# Nanobody mutants against an Asn/Gln amidotransferase domain-containing protein

The target is an Asn/Gln amidotransferase domain-containing protein from fabids: MILLTEFSIHVAEFFDATIAKGADVKLATNWIMGDIAAYMKNEKVSINDIKLNPQELAELIASIKGGTISVKIGKEIVDPAHIEKMVDKVLSENPKQLEQYRAGKTKIQGFFAGQVMKLSKGKANPGLLNKILQQKLNATS

The starting nanobody, numbered sequentially along its chain: QVQLQESGGGLVQPGGSLRLSCAASGTSVKYNLMGWYRQAPGKERELVASIFMRSGAAYAESVEGRFTISRDNVKNTLYLQMNSLKPEDTAMYYCRDFLKRSWGQGTQVTVSS

Modelled complex:
């Protein structure tokens, strides 16, 4: 019963939402009742003060069970035109690498993506970046 | 105000080792859900390792057996021990506090001969 008295209605709602997003029940229970509960007790905060939401917790739990997941970063650059300008700049500044790519050295795409990510200080959306970069690199005349 | 400061990156040869550190302030590593992510050129930022108070540690398949996540509660610091490094481990490595949605600024790891 001590466990249930530490379990407010808001914590139960957070748990139910996490399960509804597909989280493994055993792992969600261990994290919410173990790690998150200890955090709330130590920091003297409630579940509503935690910035991690049920969708994000479910995604983290899923990454434990079998794979890497992409976690969105706040203030990500998601404007296609902005990313395209950065791609154009990187391609114009690296003509030898561009020539190598078009000669069949397709691993050079990673070099360009790295340069754009460096230019954006890590904020460019990686999926959109790679899509635009592939479009630019693979365009047939 | 959470601040996460990564250090320990650098240039190493294949097969080498590095230990990354993430000094935390404004949050505790002891009771927290924390992890390491990396972003290689041309790839999405990916979870590399995470650490939990009760469930231990979890690792991406590509680093399992080579990387070890740990924490020092006295220094309030999260670590990533990286052994048997490969060129494919080249990336910017970021520390993350999941519950506060906070990121460090990253430390570069380059594996090249």

All structures and binding effects here are computed predictions, not measurements.

## 1. Y31L and R54P

The starting nanobody, our template, has no reliable placement on the target, so Y31 in CDR1 and R54 in CDR2 have no assignable partners. Swapping them for leucine and proline is predicted to diminish binding. The mutant's placement is just as uncertain, leaving no contacts to explain why.

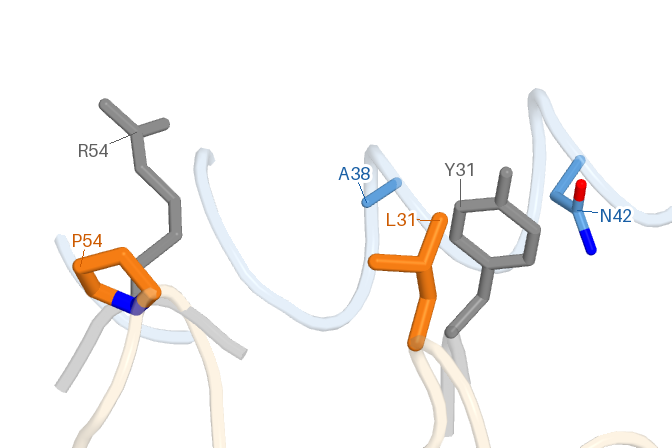
Y31L and R54P with target A38 and N42, the old binder overlaid on the new pose; old side chains are gray, new ones orange and target residues blue. Only one of the repeated predictions is pictured each time, with dashes for its possible hydrogen bonds; the description keeps to bonds found in a majority of the models.

## 2. L33F

This swap puts an aromatic ring in place of a CDR1 leucine whose partners are unknown. Predicted binding diminishes, and the nanobody still finds no definite site.

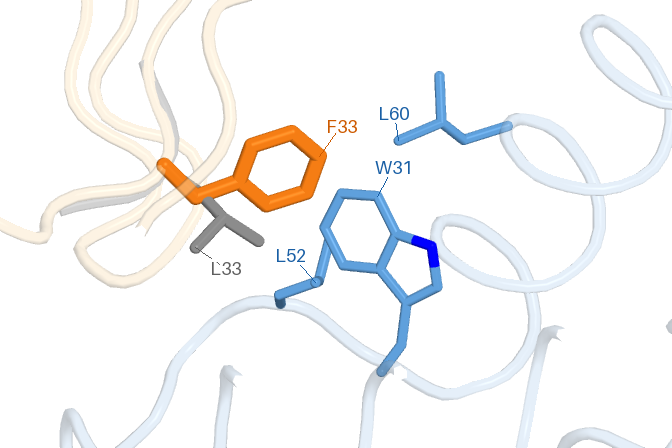
L33F with target W31, L52 and L60, the old binder overlaid on the new pose.

## 3. N32E and F52Y

CDR1 gains a negative charge and CDR2 a hydroxyl, again at positions without known contacts. The pair is predicted to diminish binding, with no trustworthy interface to interpret.

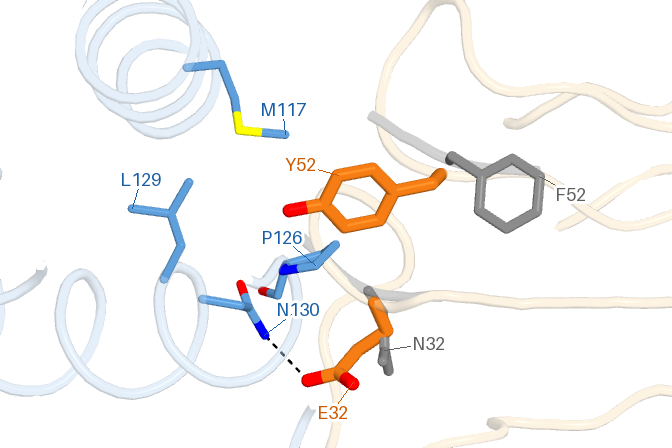
N32E and F52Y with target M117, P126, L129 and N130, the old binder overlaid on the new pose.

## 4. F98N and R101L

Here CDR3 gives up a ring and a positive charge, neither yet assigned a partner. The model expects diminished binding, and the pose stays unresolved.

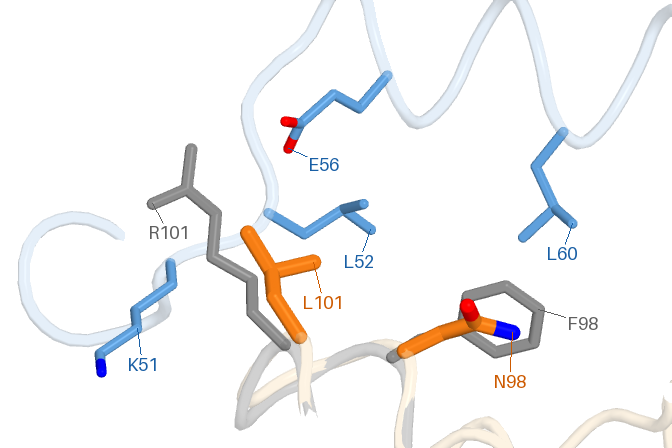
F98N and R101L with target K51, L52, E56 and L60, the old binder overlaid on the new pose.

## 5. Y31L and S55L

Leucine replaces a CDR1 tyrosine and a CDR2 serine, both without established contacts. These swaps are predicted to diminish binding, for reasons the uncertain structure cannot supply.

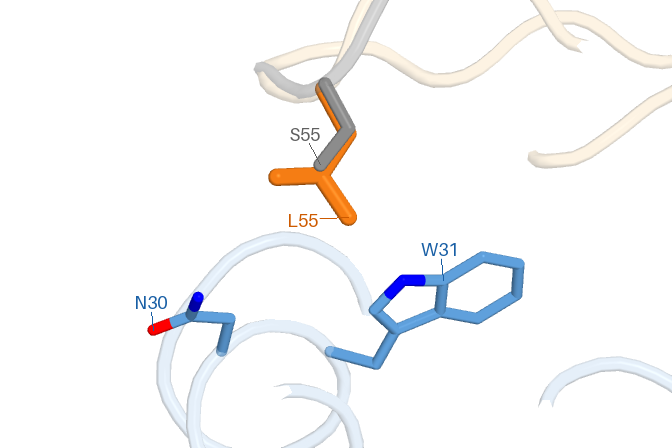
S55L with target N30 and W31, the old binder overlaid on the new pose.

## 6. L99A

L99 in CDR3, whose surroundings are undefined, is trimmed to a methyl group. Computed binding diminishes without a credible pose emerging, and the starting sequence remains the template.

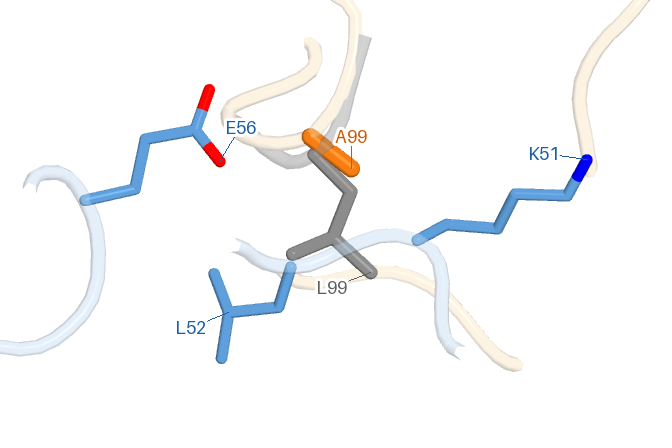
L99A with target K51, L52 and E56, the old binder overlaid on the new pose.

## 7. Y59T

A small, β-branched threonine replaces a CDR2 tyrosine with no known partner. This swap is predicted to boost binding greatly, and the mutant becomes the template.

We now have a defined interface, in which the T59 backbone hydrogen-bonds to the backbone of G67 and I69 in a target loop. Threonine favors an extended chain, and its smaller size probably lets the backbones approach closely enough to pair.

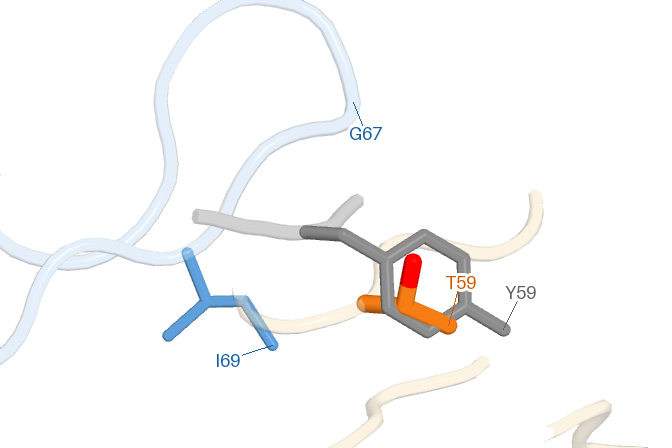
Y59T with target G67 and I69.

## 8. N32I and R101S

In CDR1, N32 rests against target Y39. In CDR3, R101 lies along target K51 and L52 and forms a salt bridge with E56. Together, the swaps are predicted to diminish binding sharply.

The defined pose disappears. Serine has neither the reach nor the charge for that salt bridge, which is a plausible cause, although N32I may contribute.

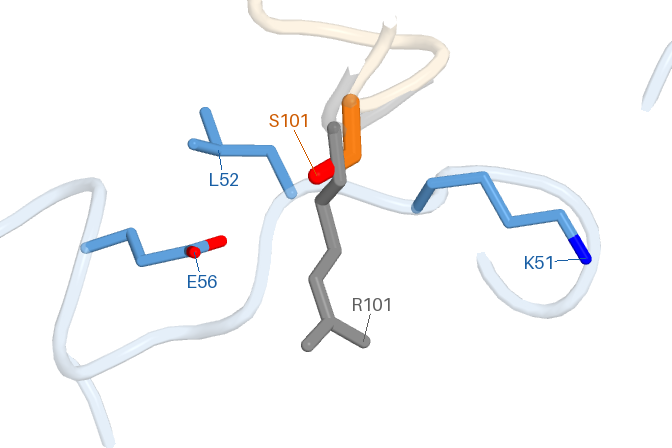
R101S with target K51, L52 and E56.

## 9. S28K and F52V

S28 in CDR1 only grazes target E43, while the binder's F52 in CDR2 sits against target W31 and I64. A large drop in predicted binding follows the double swap.

The mutant has no dependable placement. Valine may be too short to cover this hydrophobic surface, but its effect cannot be separated from the lysine's.

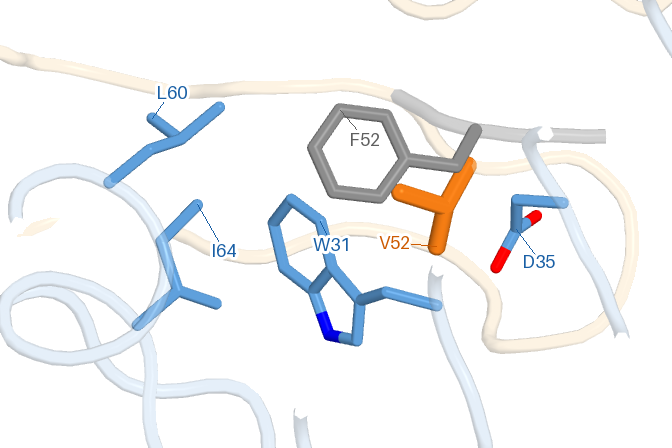
F52V with target W31, D35, L60 and I64, the mutant overlaid on the template's pose.

## 10. Y31W and T59R

The binder's Y31 touches target N42, and T59 provides the backbone pairing with target G67 and I69. This combination is predicted to diminish binding.

The tryptophan spreads across target A38, Y39 and N42, but R59 merely brushes I69 and loses the pairing. Binder A58 and E61 also lose contacts with that target loop. As with the original tyrosine, a large residue at 59 seems a poor fit, perhaps outweighing anything tryptophan adds.

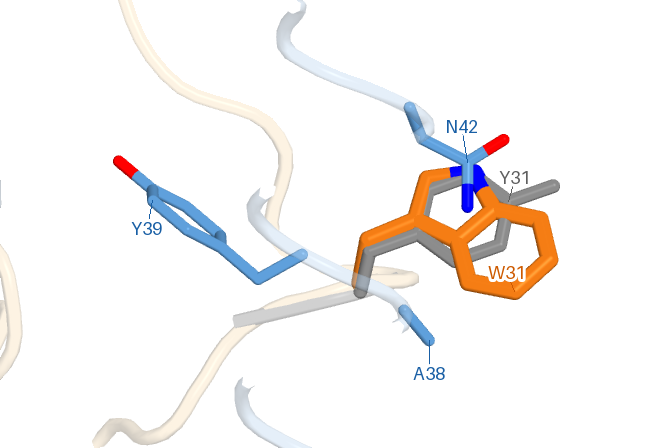
Y31W with target A38, Y39 and N42, the old binder overlaid on the new pose.

## 11. N32S and L99I

N32 leans on target Y39. L99 nestles among target I36, Y39, I50 and L52, with backbone hydrogen bonds to K51 and L52. The model predicts that this mutant diminishes binding severely.

S32 still meets Y39, but I99 retains only Y39 and I50 and loses its backbone bonds. The pose shifts, and the T59 pairing breaks too. I suspect that branching next to the backbone suits position 99 badly, though this mutant does not isolate it.

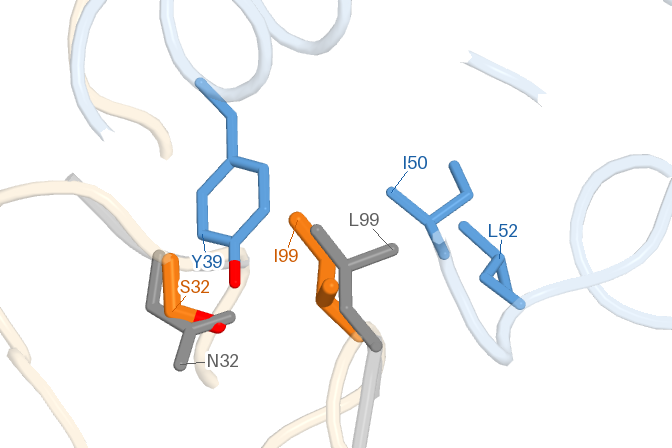
N32S and L99I with target Y39, I50 and L52, the old binder overlaid on the new pose.

## 12. Y31V and R101Y

These swaps remove the binder ring that touches target N42 and the arginine that pairs with target E56. Predicted binding is greatly diminished.

Once again, a mutant lacking R101 has no settled pose. Tyrosine offers bulk without positive charge, which points toward the salt bridge, but shrinking position 31 could also matter.

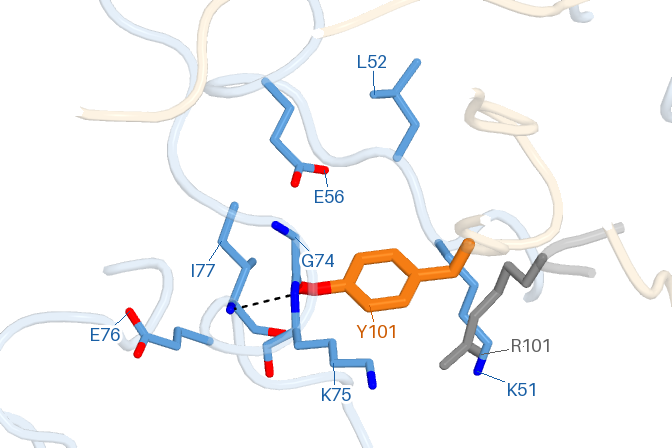
R101Y with target K51, L52 and E56 and the stretch from G74 to I77.

## 13. F52L and L99Y

The binder's F52 contacts target W31 and I64, while L99 occupies the patch formed by target I36, Y39, I50 and L52. The swaps are predicted to boost binding, and both enter the template.

The new leucine keeps target W31 and trades I64 for D35. Y99 covers the same patch as before and keeps the backbone bond to target K51, though not the one to L52. Its ring, which branches farther from the backbone than isoleucine does, may fill the space better. Either swap could be responsible.

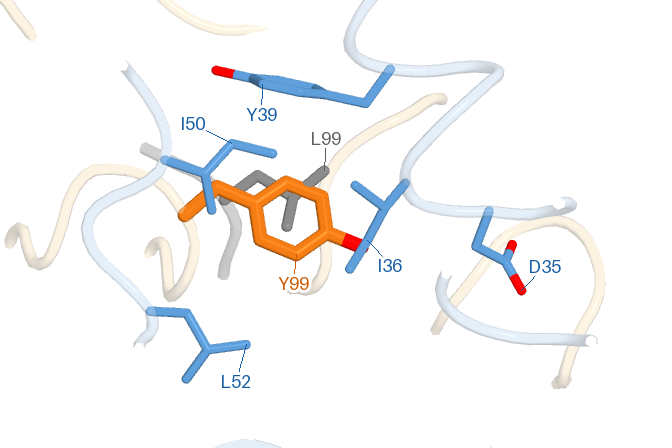
L99Y with target D35, I36, Y39, I50 and L52.

## 14. L52F and K100R

The binder's L52, beside target W31 and D35, returns to phenylalanine. K100 in CDR3, which skims target Y39 and K51, becomes arginine. This is predicted to diminish binding.

R100 stays peripheral. F52 regains target I64, but S55 loses a hydrogen bond to target D35 and T59 loses its bond to G67. The larger ring may push CDR2 out of position, although K100R is not ruled out.

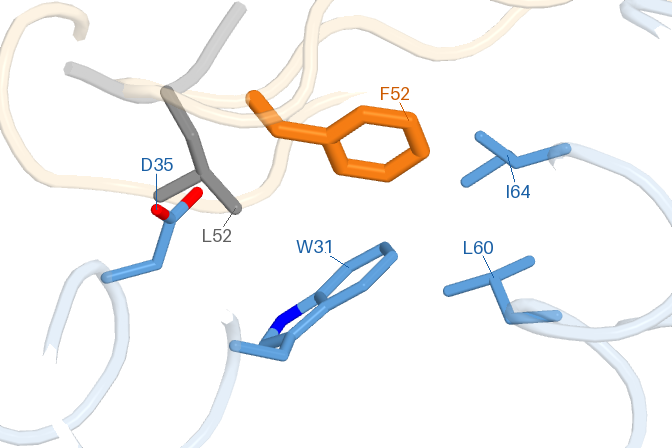
L52F with target W31, D35, L60 and I64.

## 15. Y31F and L33F

In CDR1, Y31 lies against target A38, Y39 and N42, whereas L33 reaches only target W31. With phenylalanine at both positions, the model predicts a large boost in binding, making this the template.

F31 keeps target Y39 and N42. F33 extends across target W31, L52, L60 and I64, a hydrophobic surface well suited to a ring. That added coverage is the likelier explanation, though the swaps came together. L33F alone diminished predicted binding in the starting nanobody, so any benefit apparently depends on the other swaps.

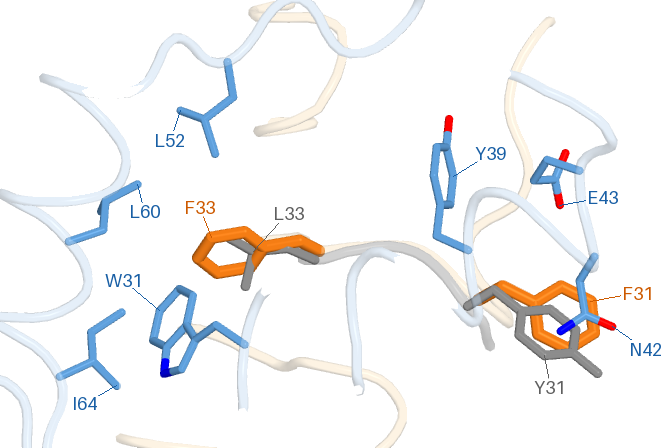
Y31F and L33F with target W31, Y39, N42, E43, L52, L60 and I64.

## 16. N32S

N32, still against target Y39, is shortened to serine. Predicted binding is essentially unchanged, and the template stays.

S32 preserves the Y39 contact, and small rearrangements elsewhere seem to matter little. This tolerance makes L99I the stronger suspect in mutant 11, although the background differs.

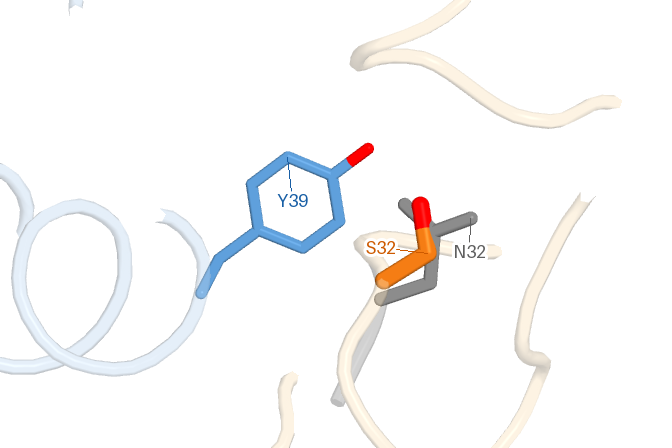
N32S with target Y39.

## What the target wants

The best design is mutant 15, carrying Y31F, L33F, F52L, Y59T and L99Y: QVQLQESGGGLVQPGGSLRLSCAASGTSVKFNFMGWYRQAPGKERELVASILMRSGAATAESVEGRFTISRDNVKNTLYLQMNSLKPEDTAMYYCRDFYKRSWGQGTQVTVSS

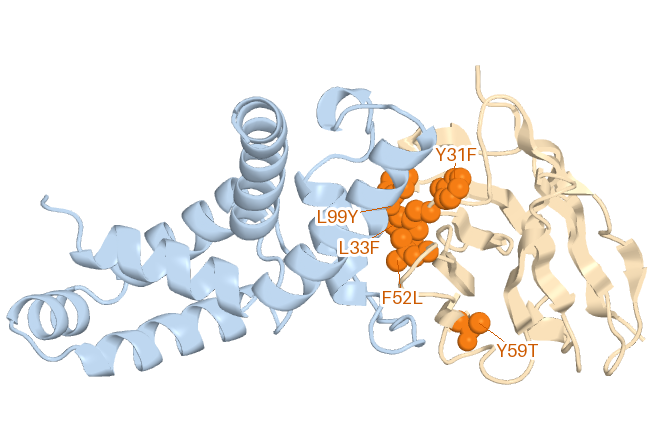
The final complex, with the target pale blue, the binder pale orange and side chains that differ from the start as orange spheres.

This design has a confidently modelled interface and is predicted to bind far better than the start.

The predictions favor close backbone contact with the target's loops. Binder T59 pairs with G67 and I69, E61 with I69, and Y99 with K51. Compact threonine at 59 has the clearest support, since that swap was made alone.

Between those loops, they favor broad hydrophobic coverage. Binder F33 spans target W31, L52, L60 and I64, helped by F98 at L60 and framework L47 at I64. Tyrosine at 99 covers target I36, Y39 and I50, phenylalanine at 31 meets Y39 and N42, and leucine at binder 52 fits beside W31.

The target's acidic residues call for polar partners: R101 for the salt bridge to E56, and R54 and S55 for hydrogen bonds to D35. Binder position 32 accepts asparagine or serine.

The predictions disfavor tyrosine or arginine at binder position 59. Less certainly, because the swaps came in pairs, they argue against β-branched residues at 52 and 99, a return to phenylalanine at 52, and losing the positive charge at 101.